# Editing an antibody against a bacterial DUF4926 protein

The target is a bacterial DUF4926 domain-containing protein, possibly one domain of a longer chain. Its site spans strands and loops where tyrosines and aliphatic side chains lie among glutamates.

Target sequence: MIKELDTVVLIRDIREYGLASGDIGVVVYSYKNGDSYEVEFVTADGKTLAVLTLTSKEIRPMKNREILHVREIAEVI

Starting antibody Fv: VH: EVQLVQSGAEVKKPGSSVKVSCKASGGIFLDYIISWVRQAPGQGLEWMGAIMLIKNYANYAQKFQGRVTITADESTSTAYMELSSLRSEDTAVYYCARNDIDDFYFEYWGQGTLVTVSS VL: NFMLTQPHSVSESPGKTVTISCTRSSGSITDNTVQWYQQRPGSAPTTVIYENNKRRSGVPDRFSGSIDSSSNSASLTISGLKTEDEADYYCQSSPSRLGNHIFGGGTKLTVL

The two are predicted to dock like this:
């Protein structure tokens, strides 16, 4: 069960916000009326990249045997 | 009856800050999200940011991040928007608007606050 | 972020039907609900349509909203047009209840 302050993993790309499957977010709020969550995605310097209302179709809990990795958001050279 | 009553019009110089208030009546203050939306003369609506009152958590439009601060005071049922480093293009009517925490639309709007930025 | 594009203006005669389009630039129009606001001169906006096609209480049933996923757009349709319908109309959609709330550029409806 996903709860507030849980770390969650994006299970699809959301390209209009520069987000990819595997990106890590934090649950800010769990909405009472269903399977909806307010999820914040931040860069390592603490800047908010996006705040999205997502469901279990877009996020899942981290699994016990997962190793975290990093992804640098877009730099086009 | 639900009302959002905003502070009065302001005239500001470039480089200064403005803080607009939005006093909410009706309903339970913490059940809502308060957004700030501005409209330059003859222009469309532009969302600036919002605060989820129950979490005291603010989210800002990227364009305004670093210049806007949205806060609230539960004891007075009042939300605030402060915009810093004002420029002439910040001349606009600033609205507060309210949605139920479970909704995506603005159910009630304040009357608007004209902020004029001129040298 | 995505953008919502509306025609700058539309006009039509009383009694006729007008449709105002709202086209989404990236991602699907069906990913997030679309709202429609009416703004009369000198007034704050008011909600006429929410959740794509639901009318707010007190809004006449001649106002309707629809979604067309093939054109990636939403539409506001006003039938039986009245002079009191003359206003600016904005579509809006958001990926989150906390924003970022995206507004279309607005459409001026003239009833002539």
């Amino acid at each position: 069960m996903i709860k507030e302050l849980d770390t969650v993993v994006l299970i699809r790309d959301i390209r209009e916000y520069g987000l990819a499957s595997g990106d890590i977010g934090v649950v800010v709020y769990s909405y009472k009326n269903g399977d909806s969550y307010e999820v914040e995605f931040v860069t390592a310097d603490g800047k908010t990249l996006a705040v999205l209302t997502l469901t279990s179709k877009e996020i899942r809990p981290m699994k016990n045997r997962e190793i975290l990795h990093v992804r640098e958001i877009a730099e086009v050279i | 009856e639900v009302q959002l009553v905003q502070s009065g019009a302001e005239v500001k110089k470039p480089g200064s800050s403005v803080k607009v208030s939005c006093k909410a009546s009706g309903g339970i203050f913490l059940d809502y999200i308060i957004s700030w939306v501005r409209q330059a003369p003859g222009q469309g609506l532009e969302w600036m940011g919002a605060i989820m009152l129950i979490k005291n958590y603010a989210n800002y439009a990227q364009k305004f991040q670093g210049r806007v601060t949205i806060t609230a005071d539960e004891s007075t049922s009042t939300a605030y928007m402060e915009l810093s480093s004002l420029r002439s293009e910040d001349t606009a009517v600033y609205y507060c608007a309210r949605n139920d925490i479970d909704d995506f639309y603005f159910e009630y709007w304040g009357q608007g606050t004209l902020v004029t930025v001129s040298s | 972020n995505f953008m919502l594009t509306q025609p700058h203006s539309v006009s039509e005669s009383p009694g006729k039907t007008v449709t105002i389009s709202c086209t989404r630039s990236s991602g699907s129009i069906t990913d997030n609900t679309v709202q429609w606001y009416q703004q009369r001169p000198g007034s704050a906006p008011t909600t006429v349509i929410y959740e794509n096609n639901k009318r707010r209480s007190g809004v006449p049933d001649r106002f309707s909203g629809s979604i067309d996923s093939s054109s990636n757009s939403a539409s506001l349709t006003i039938s039986g047009l009245k002079t009191e319908d003359e206003a600016d109309y904005y579509c809006q959609s958001s990926p989150s209840r906390l924003g970022n709330h995206i507004f279309g550029g607005g459409t001026k409806l003239t009833v002539l």

Numbering is sequential along each chain. Binder residues are marked heavy or light, and unmarked residues belong to the target. All structures and outcomes here come from computational prediction rather than experiment.

Initially, CDR-H2 rests against target V28, Y29, Y31 and V51, with polar links to E4 and E40. CDR-H3 reaches Y29, N33 and T53, while CDR-L3 runs along V51 to T53.

## 1. Light S26D, R97T and L98H

Bearing light S26D, R97T and L98H, the binder is predicted to bind far less strongly than the starting design, which remains the current lead. Light R97 originally lies against Y31, and light L98 against E38 and V51. The variant cannot be placed reliably, but it may weaken both CDR-L3 contacts while bringing a repelling charge, light D26, near E16.

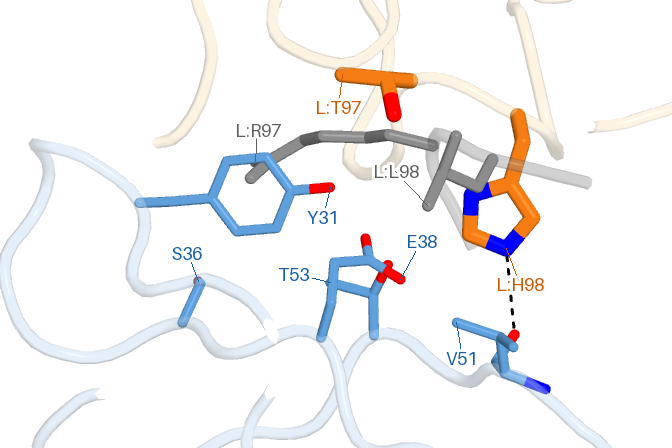
Light R97T and L98H are shown near target Y31, E38, V51 and T53, with old side chains gray, new ones orange and target residues blue. Here and below, any dashes link polar atoms that lie close in one sampled model; some don't hold up in repeat predictions, and the text doesn't count them.

## 2. Light G27N, P95F, S96L and L98Y

Light G27N, P95F, S96L and L98Y leave the modelled hold far looser than the current lead's. In the lead, light P95 fits against Y17 and L52, and light S96 hydrogen-bonds to E38. No dependable pose emerges. Leucine cannot make that bond, and three enlarged side chains may crowd CDR-L3.

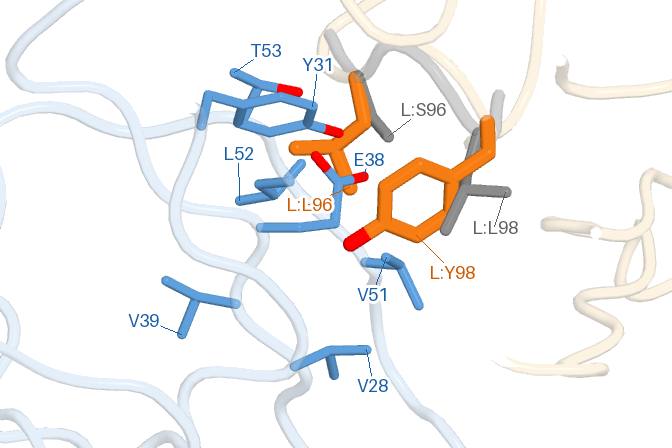
Light S96L and L98Y are overlaid on the lead's pose beside target E38, V51 and L52.

## 3. Heavy Y57Q and light S96R

The variant with heavy Y57Q and light S96R is predicted to be a far worse binder than the current lead. It removes a ring that covers V28 and E40, along with the hydroxyl bonded to E38. Arginine complements glutamate in charge but may be too long here, although the new geometry is uncertain.

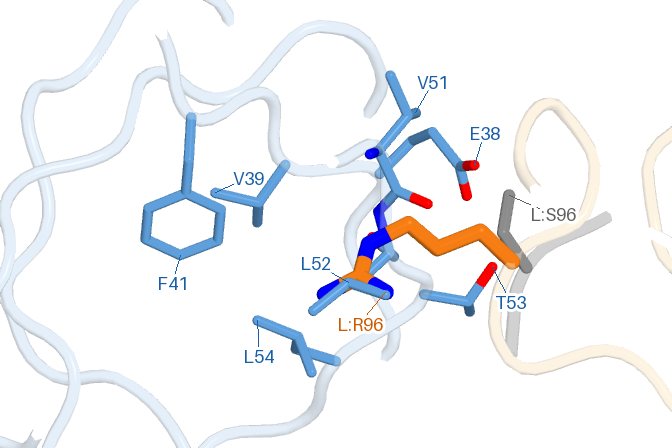
Light S96R is overlaid on the lead's pose near target E38 and L52.

## 4. Heavy I54V and light R97K

With heavy I54V and light R97K, computed affinity is about level with that of the current lead, which is retained. The smaller valine still meets Y29. Lysine preserves both the Y31 contact and the backbone hydrogen bond to T53, suggesting that arginine's guanidinium group is dispensable.

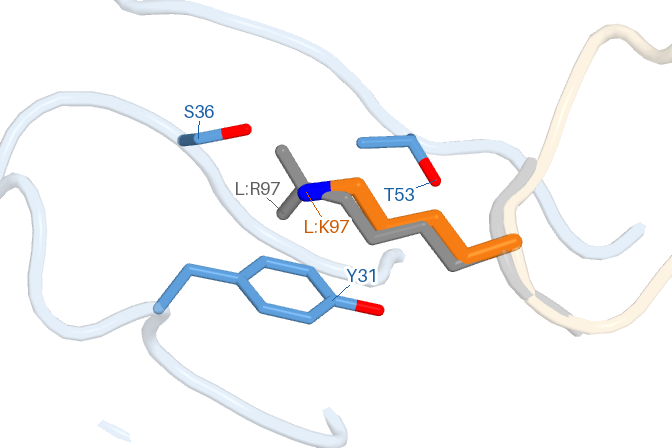
Light R97K appears with target Y31, S36 and T53.

## 5. Heavy Y57H with light D31N, P95L and G99R

Heavy Y57H with light D31N, P95L and G99R is expected to leave the antibody far less able to bind. Neutralizing light D31 should ease repulsion from E16, but other edits alter the packing on V28 and Y17 and put arginine where glycine grazes V51. Without a reliable pose, crowding is only a possible cause.

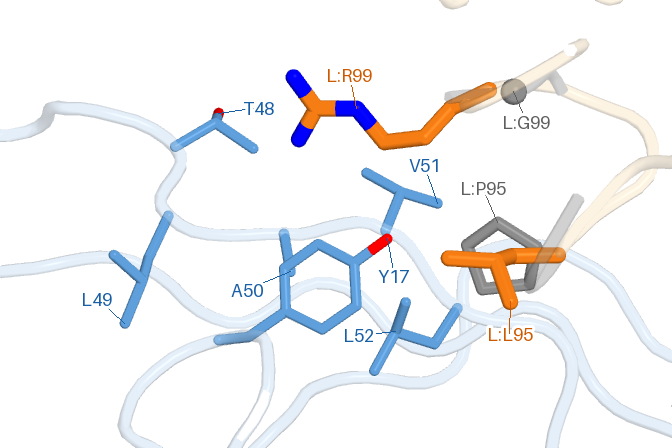
Light P95L and G99R appear near target Y17, V51 and L52.

## 6. Heavy N99Q and light T30S

Predicted binding after heavy N99Q and light T30S is on par with that of the current lead. Neither position, in CDR-H3 and CDR-L1 respectively, touches the target consistently before or after. The lead stays unchanged.

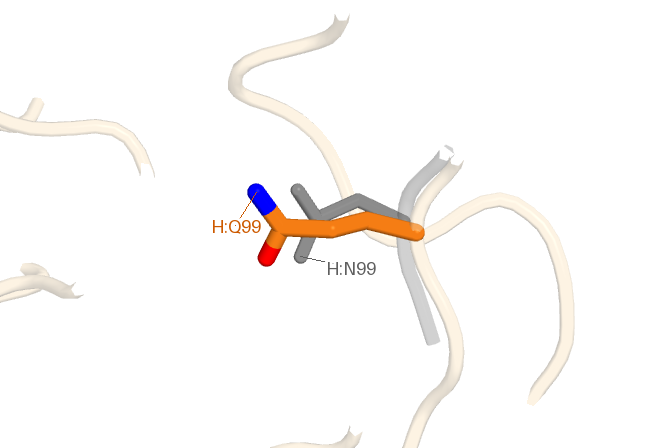
Heavy N99Q is shown with no target residue close enough to draw.

## 7. Heavy F104W and light R97I

Bearing heavy F104W and light R97I, the binder is predicted to bind more strongly and becomes the current lead. Tryptophan keeps phenylalanine's contact with T53. Isoleucine retains the Y31 contact and the backbone bond to T53, and now also packs against that threonine. Better nonpolar coverage of T53 may explain the gain, though neither edit is isolated.

Elsewhere, heavy D102 engages K32, light N1 trades a backbone bond with E16 for a hydrogen bond to Y17, and light L98 leaves V51.

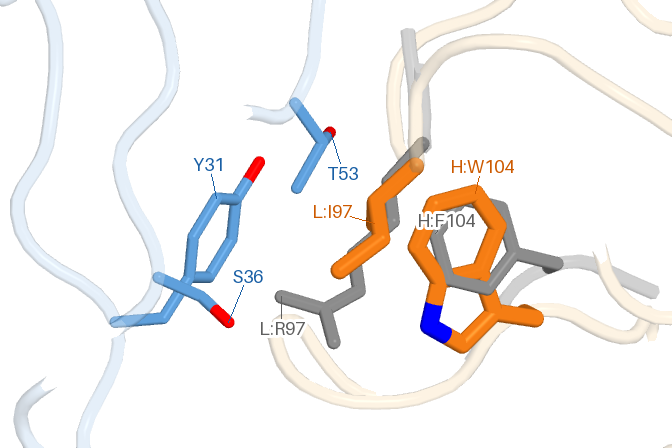
Light R97I and heavy F104W are shown with target Y31, S36 and T53.

## 8. Heavy Y57F and light L98I

Heavy Y57F and light L98I leave the modelled hold about as it was, and neither is kept. Phenylalanine gives up the hydrogen bond to E40 but still covers V28 and E40 and adds V51, while isoleucine settles against E38. The ring at heavy 57 therefore seems more important than its hydroxyl.

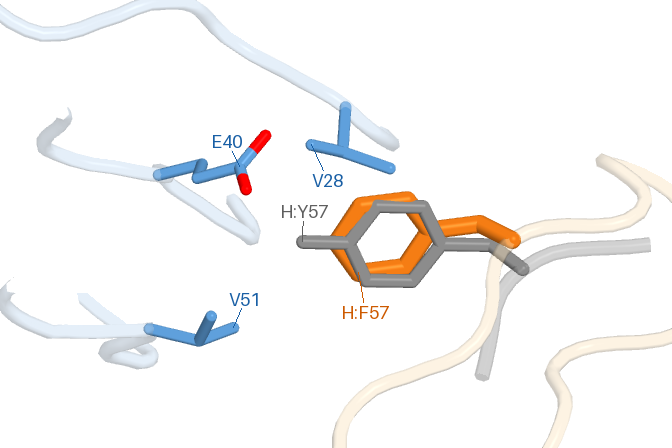
Heavy Y57F appears beside target V28, E40 and V51.

## 9. Heavy D102Y and W104L with light S26Y and S96H

Combining heavy D102Y and W104L with light S26Y and S96H gives a far worse predicted binder than the current lead. The replaced aspartate and serines hydrogen-bond to the K32 backbone, E16 and E38, while the tryptophan covers T53. Swapping small polar groups for rings may disrupt those bonds, but the variant's placement is too uncertain to tell.

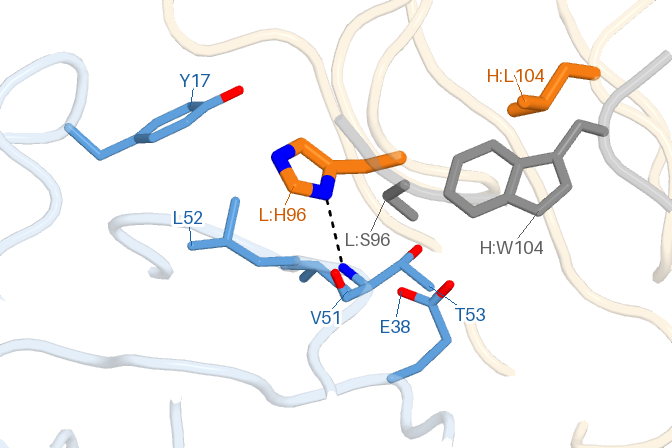
Light S96H and heavy W104L appear near target E38, L52 and T53.

## 10. Heavy I54V with light N32H and P95N

With heavy I54V and light N32H and P95N, computed affinity improves, and all three edits enter the current lead. Light N95 exchanges proline's packing on Y17 and L52 for hydrogen bonds to E16 and Y17, keeping its backbone pairing with T53. Heavy V54 still meets Y29, and light H32 only brushes T53. The amide's fit to this polar loop is the likeliest explanation, though it is not tested alone.

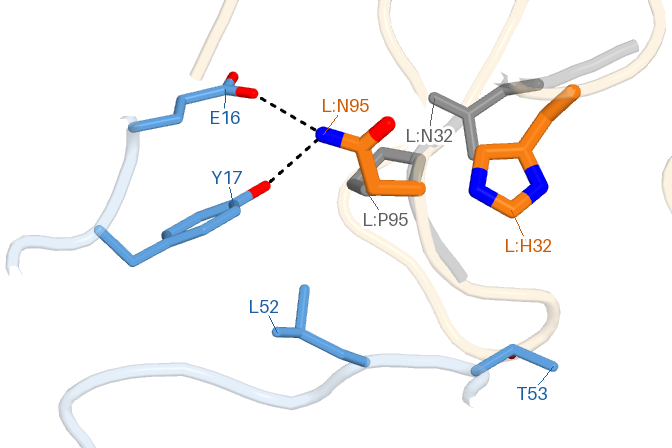
Light P95N and N32H are shown with target E16, Y17, L52 and T53.

## 11. Heavy Y57K with light S26R and S96F

Heavy Y57K with light S26R and S96F is expected to leave the antibody less able to bind than the current lead. Lysine forms a salt bridge with E40, arginine finds no steady partner, and phenylalanine spreads across E16, Y17 and L52 to L54. The pose shifts, giving heavy N59 new hydrogen bonds but breaking others, including light N95 to E16 and heavy D102 to K32. These losses, with that of serine's bond to E38, apparently outweigh the gains.

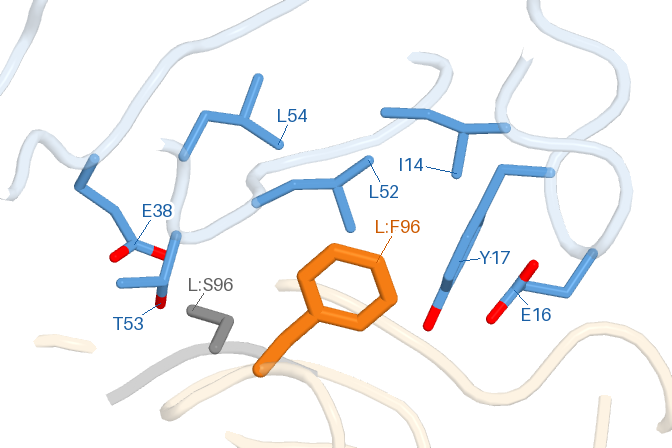
Light S96F appears among target E16, Y17, E38 and L52.

## 12. Heavy I28T, L53P, K55R and N99Q

Predicted binding after heavy I28T, L53P, K55R and N99Q is better than that of the current lead, so all four are carried forward. In CDR-H2, heavy R55 keeps lysine's salt bridge to E4 and its contact with Y29, and adds a hydrogen bond to the V28 backbone. Arginine's extra donors plausibly help. The other three positions make no steady target contact, although proline could influence loop shape.

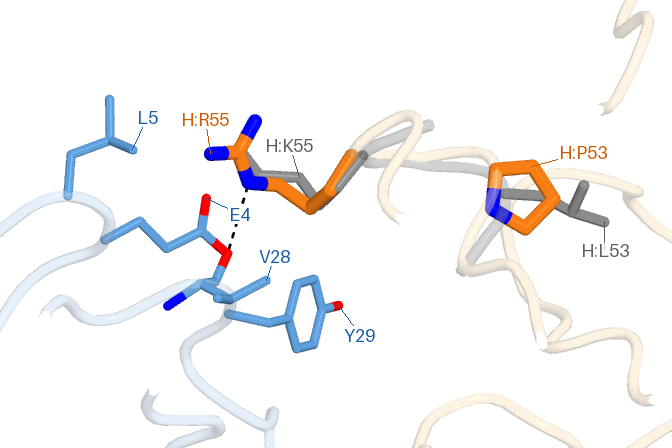
Heavy K55R and L53P are shown with target E4, L5, V28 and Y29.

## 13. Heavy I101V with light S96L and I97R

Bearing heavy I101V with light S96L and I97R, the binder is predicted to bind far less strongly than the current lead. The edits shorten a side chain resting on Y29, remove the hydroxyl bonded to E38 and replace the isoleucine against Y31 and T53. Any could contribute, and no trustworthy pose separates them.

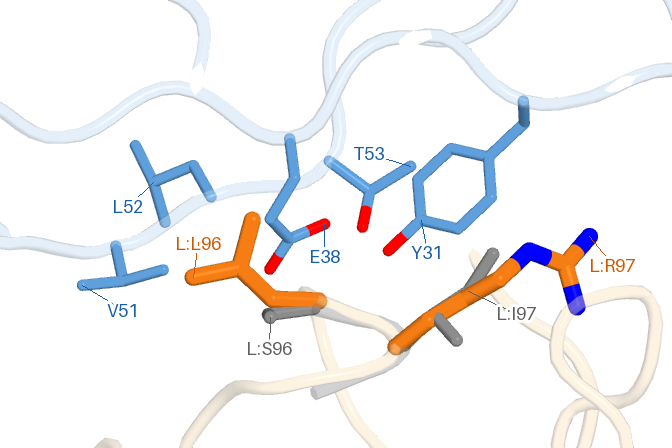
Light S96L and I97R are overlaid on the lead's pose near target Y31, E38 and T53.

## 14. Heavy D102E and W104L with light S96Y and I97Y

Heavy D102E and W104L with light S96Y and I97Y leave the modelled hold far looser than the current lead's. Heavy E102 and light Y97 preserve their predecessors' contacts. However, heavy L104 no longer reaches T53, and light Y96 lies against Y17, L52 and T53 without bonding to E38. The light chain's N-terminus also loses its bonds to E16 and Y17. Together, these losses probably account for the decline.

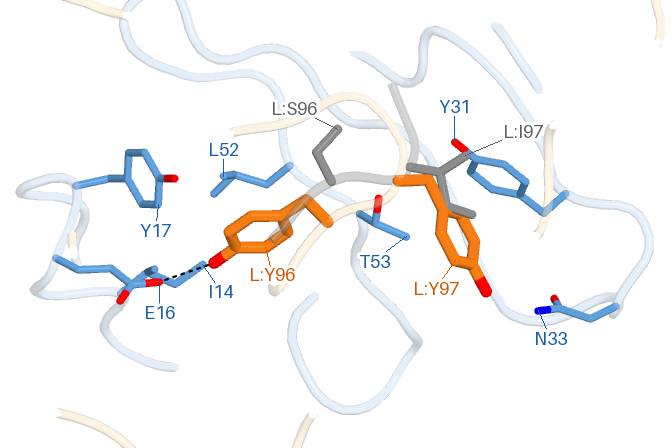
Light S96Y and I97Y appear with target Y17, Y31, L52 and T53.

## 15. Heavy N59W and light I97H

The variant with heavy N59W and light I97H is predicted to be a far worse binder than the current lead. Heavy N59 already touches V51, so tryptophan may not fit, and histidine may suit Y31 and T53 less well than isoleucine does. Both ideas are tentative because the variant has no dependable pose.

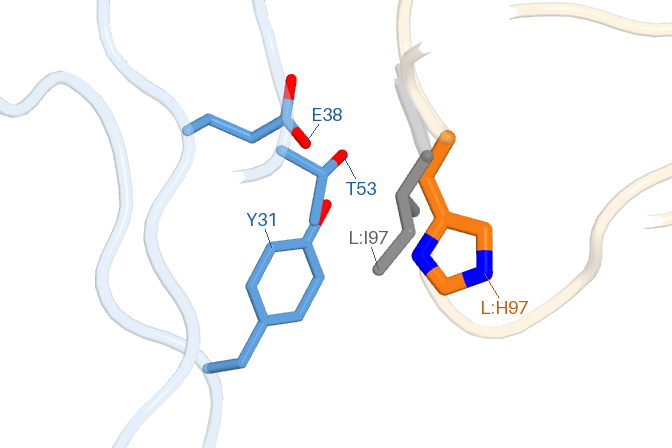
Light I97H is shown beside target Y31, E38 and T53.

## 16. Heavy I101F and light L98F

With heavy I101F and light L98F, computed affinity falls far below that of the current lead. Heavy F101 keeps Y29 and adds Y31, while light F98 still meets E38. Meanwhile, heavy M52 loses Y31 and heavy V54 loses Y29, suggesting that the larger CDR-H3 residue displaces CDR-H2 from these tyrosines. The light-chain edit may also contribute.

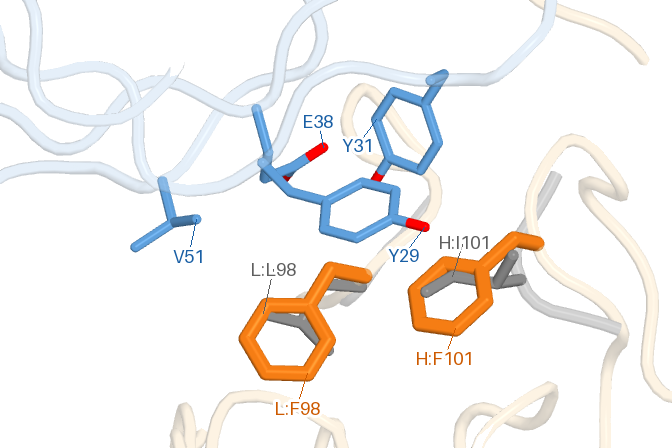
Light L98F and heavy I101F appear with target Y29, Y31, E38 and V51.

## What the target asks of a binder

Variant 12 is the best design overall, with far better predicted binding than the start and a moderately confident interface. It carries heavy I28T, L53P, I54V, K55R, N99Q and F104W, plus light N32H, P95N and R97I.

Final sequence: VH: EVQLVQSGAEVKKPGSSVKVSCKASGGTFLDYIISWVRQAPGQGLEWMGAIMPVRNYANYAQKFQGRVTITADESTSTAYMELSSLRSEDTAVYYCARQDIDDWYFEYWGQGTLVTVSS VL: NFMLTQPHSVSESPGKTVTISCTRSSGSITDHTVQWYQQRPGSAPTTVIYENNKRRSGVPDRFSGSIDSSSNSASLTISGLKTEDEADYYCQSSNSILGNHIFGGGTKLTVL

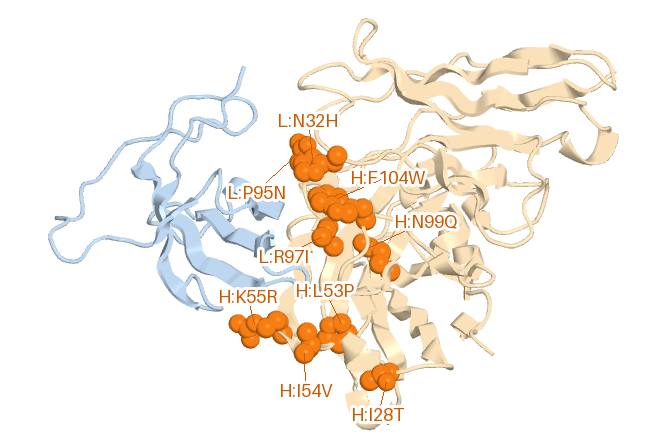
The final complex shows the target in pale blue, the binder in pale orange and side chains that differ from the start as orange spheres.

On the heavy chain, the predictions favor nonaromatic, hydrophobic side chains at 52, 54 and 101 around target Y29 and Y31, and arginine at 55 to reach E4 and the V28 backbone. They also favor tyrosine or phenylalanine at 57 over V28 and E40, aspartate at 102 beside K32, and tryptophan at 104 against T53.

On the light chain, they favor asparagine at 95 for E16 and Y17, serine at 96 for E38, isoleucine at 97 for Y31 and T53, and leucine or isoleucine at 98, with the loop's backbone bonded to T53.

The predictions argue against enlarging light S96, placing rings at light 98 or shrinking heavy 104 to leucine, since every variant with such an edit fares worse. Because edits always come in groups, each of these preferences remains an inference.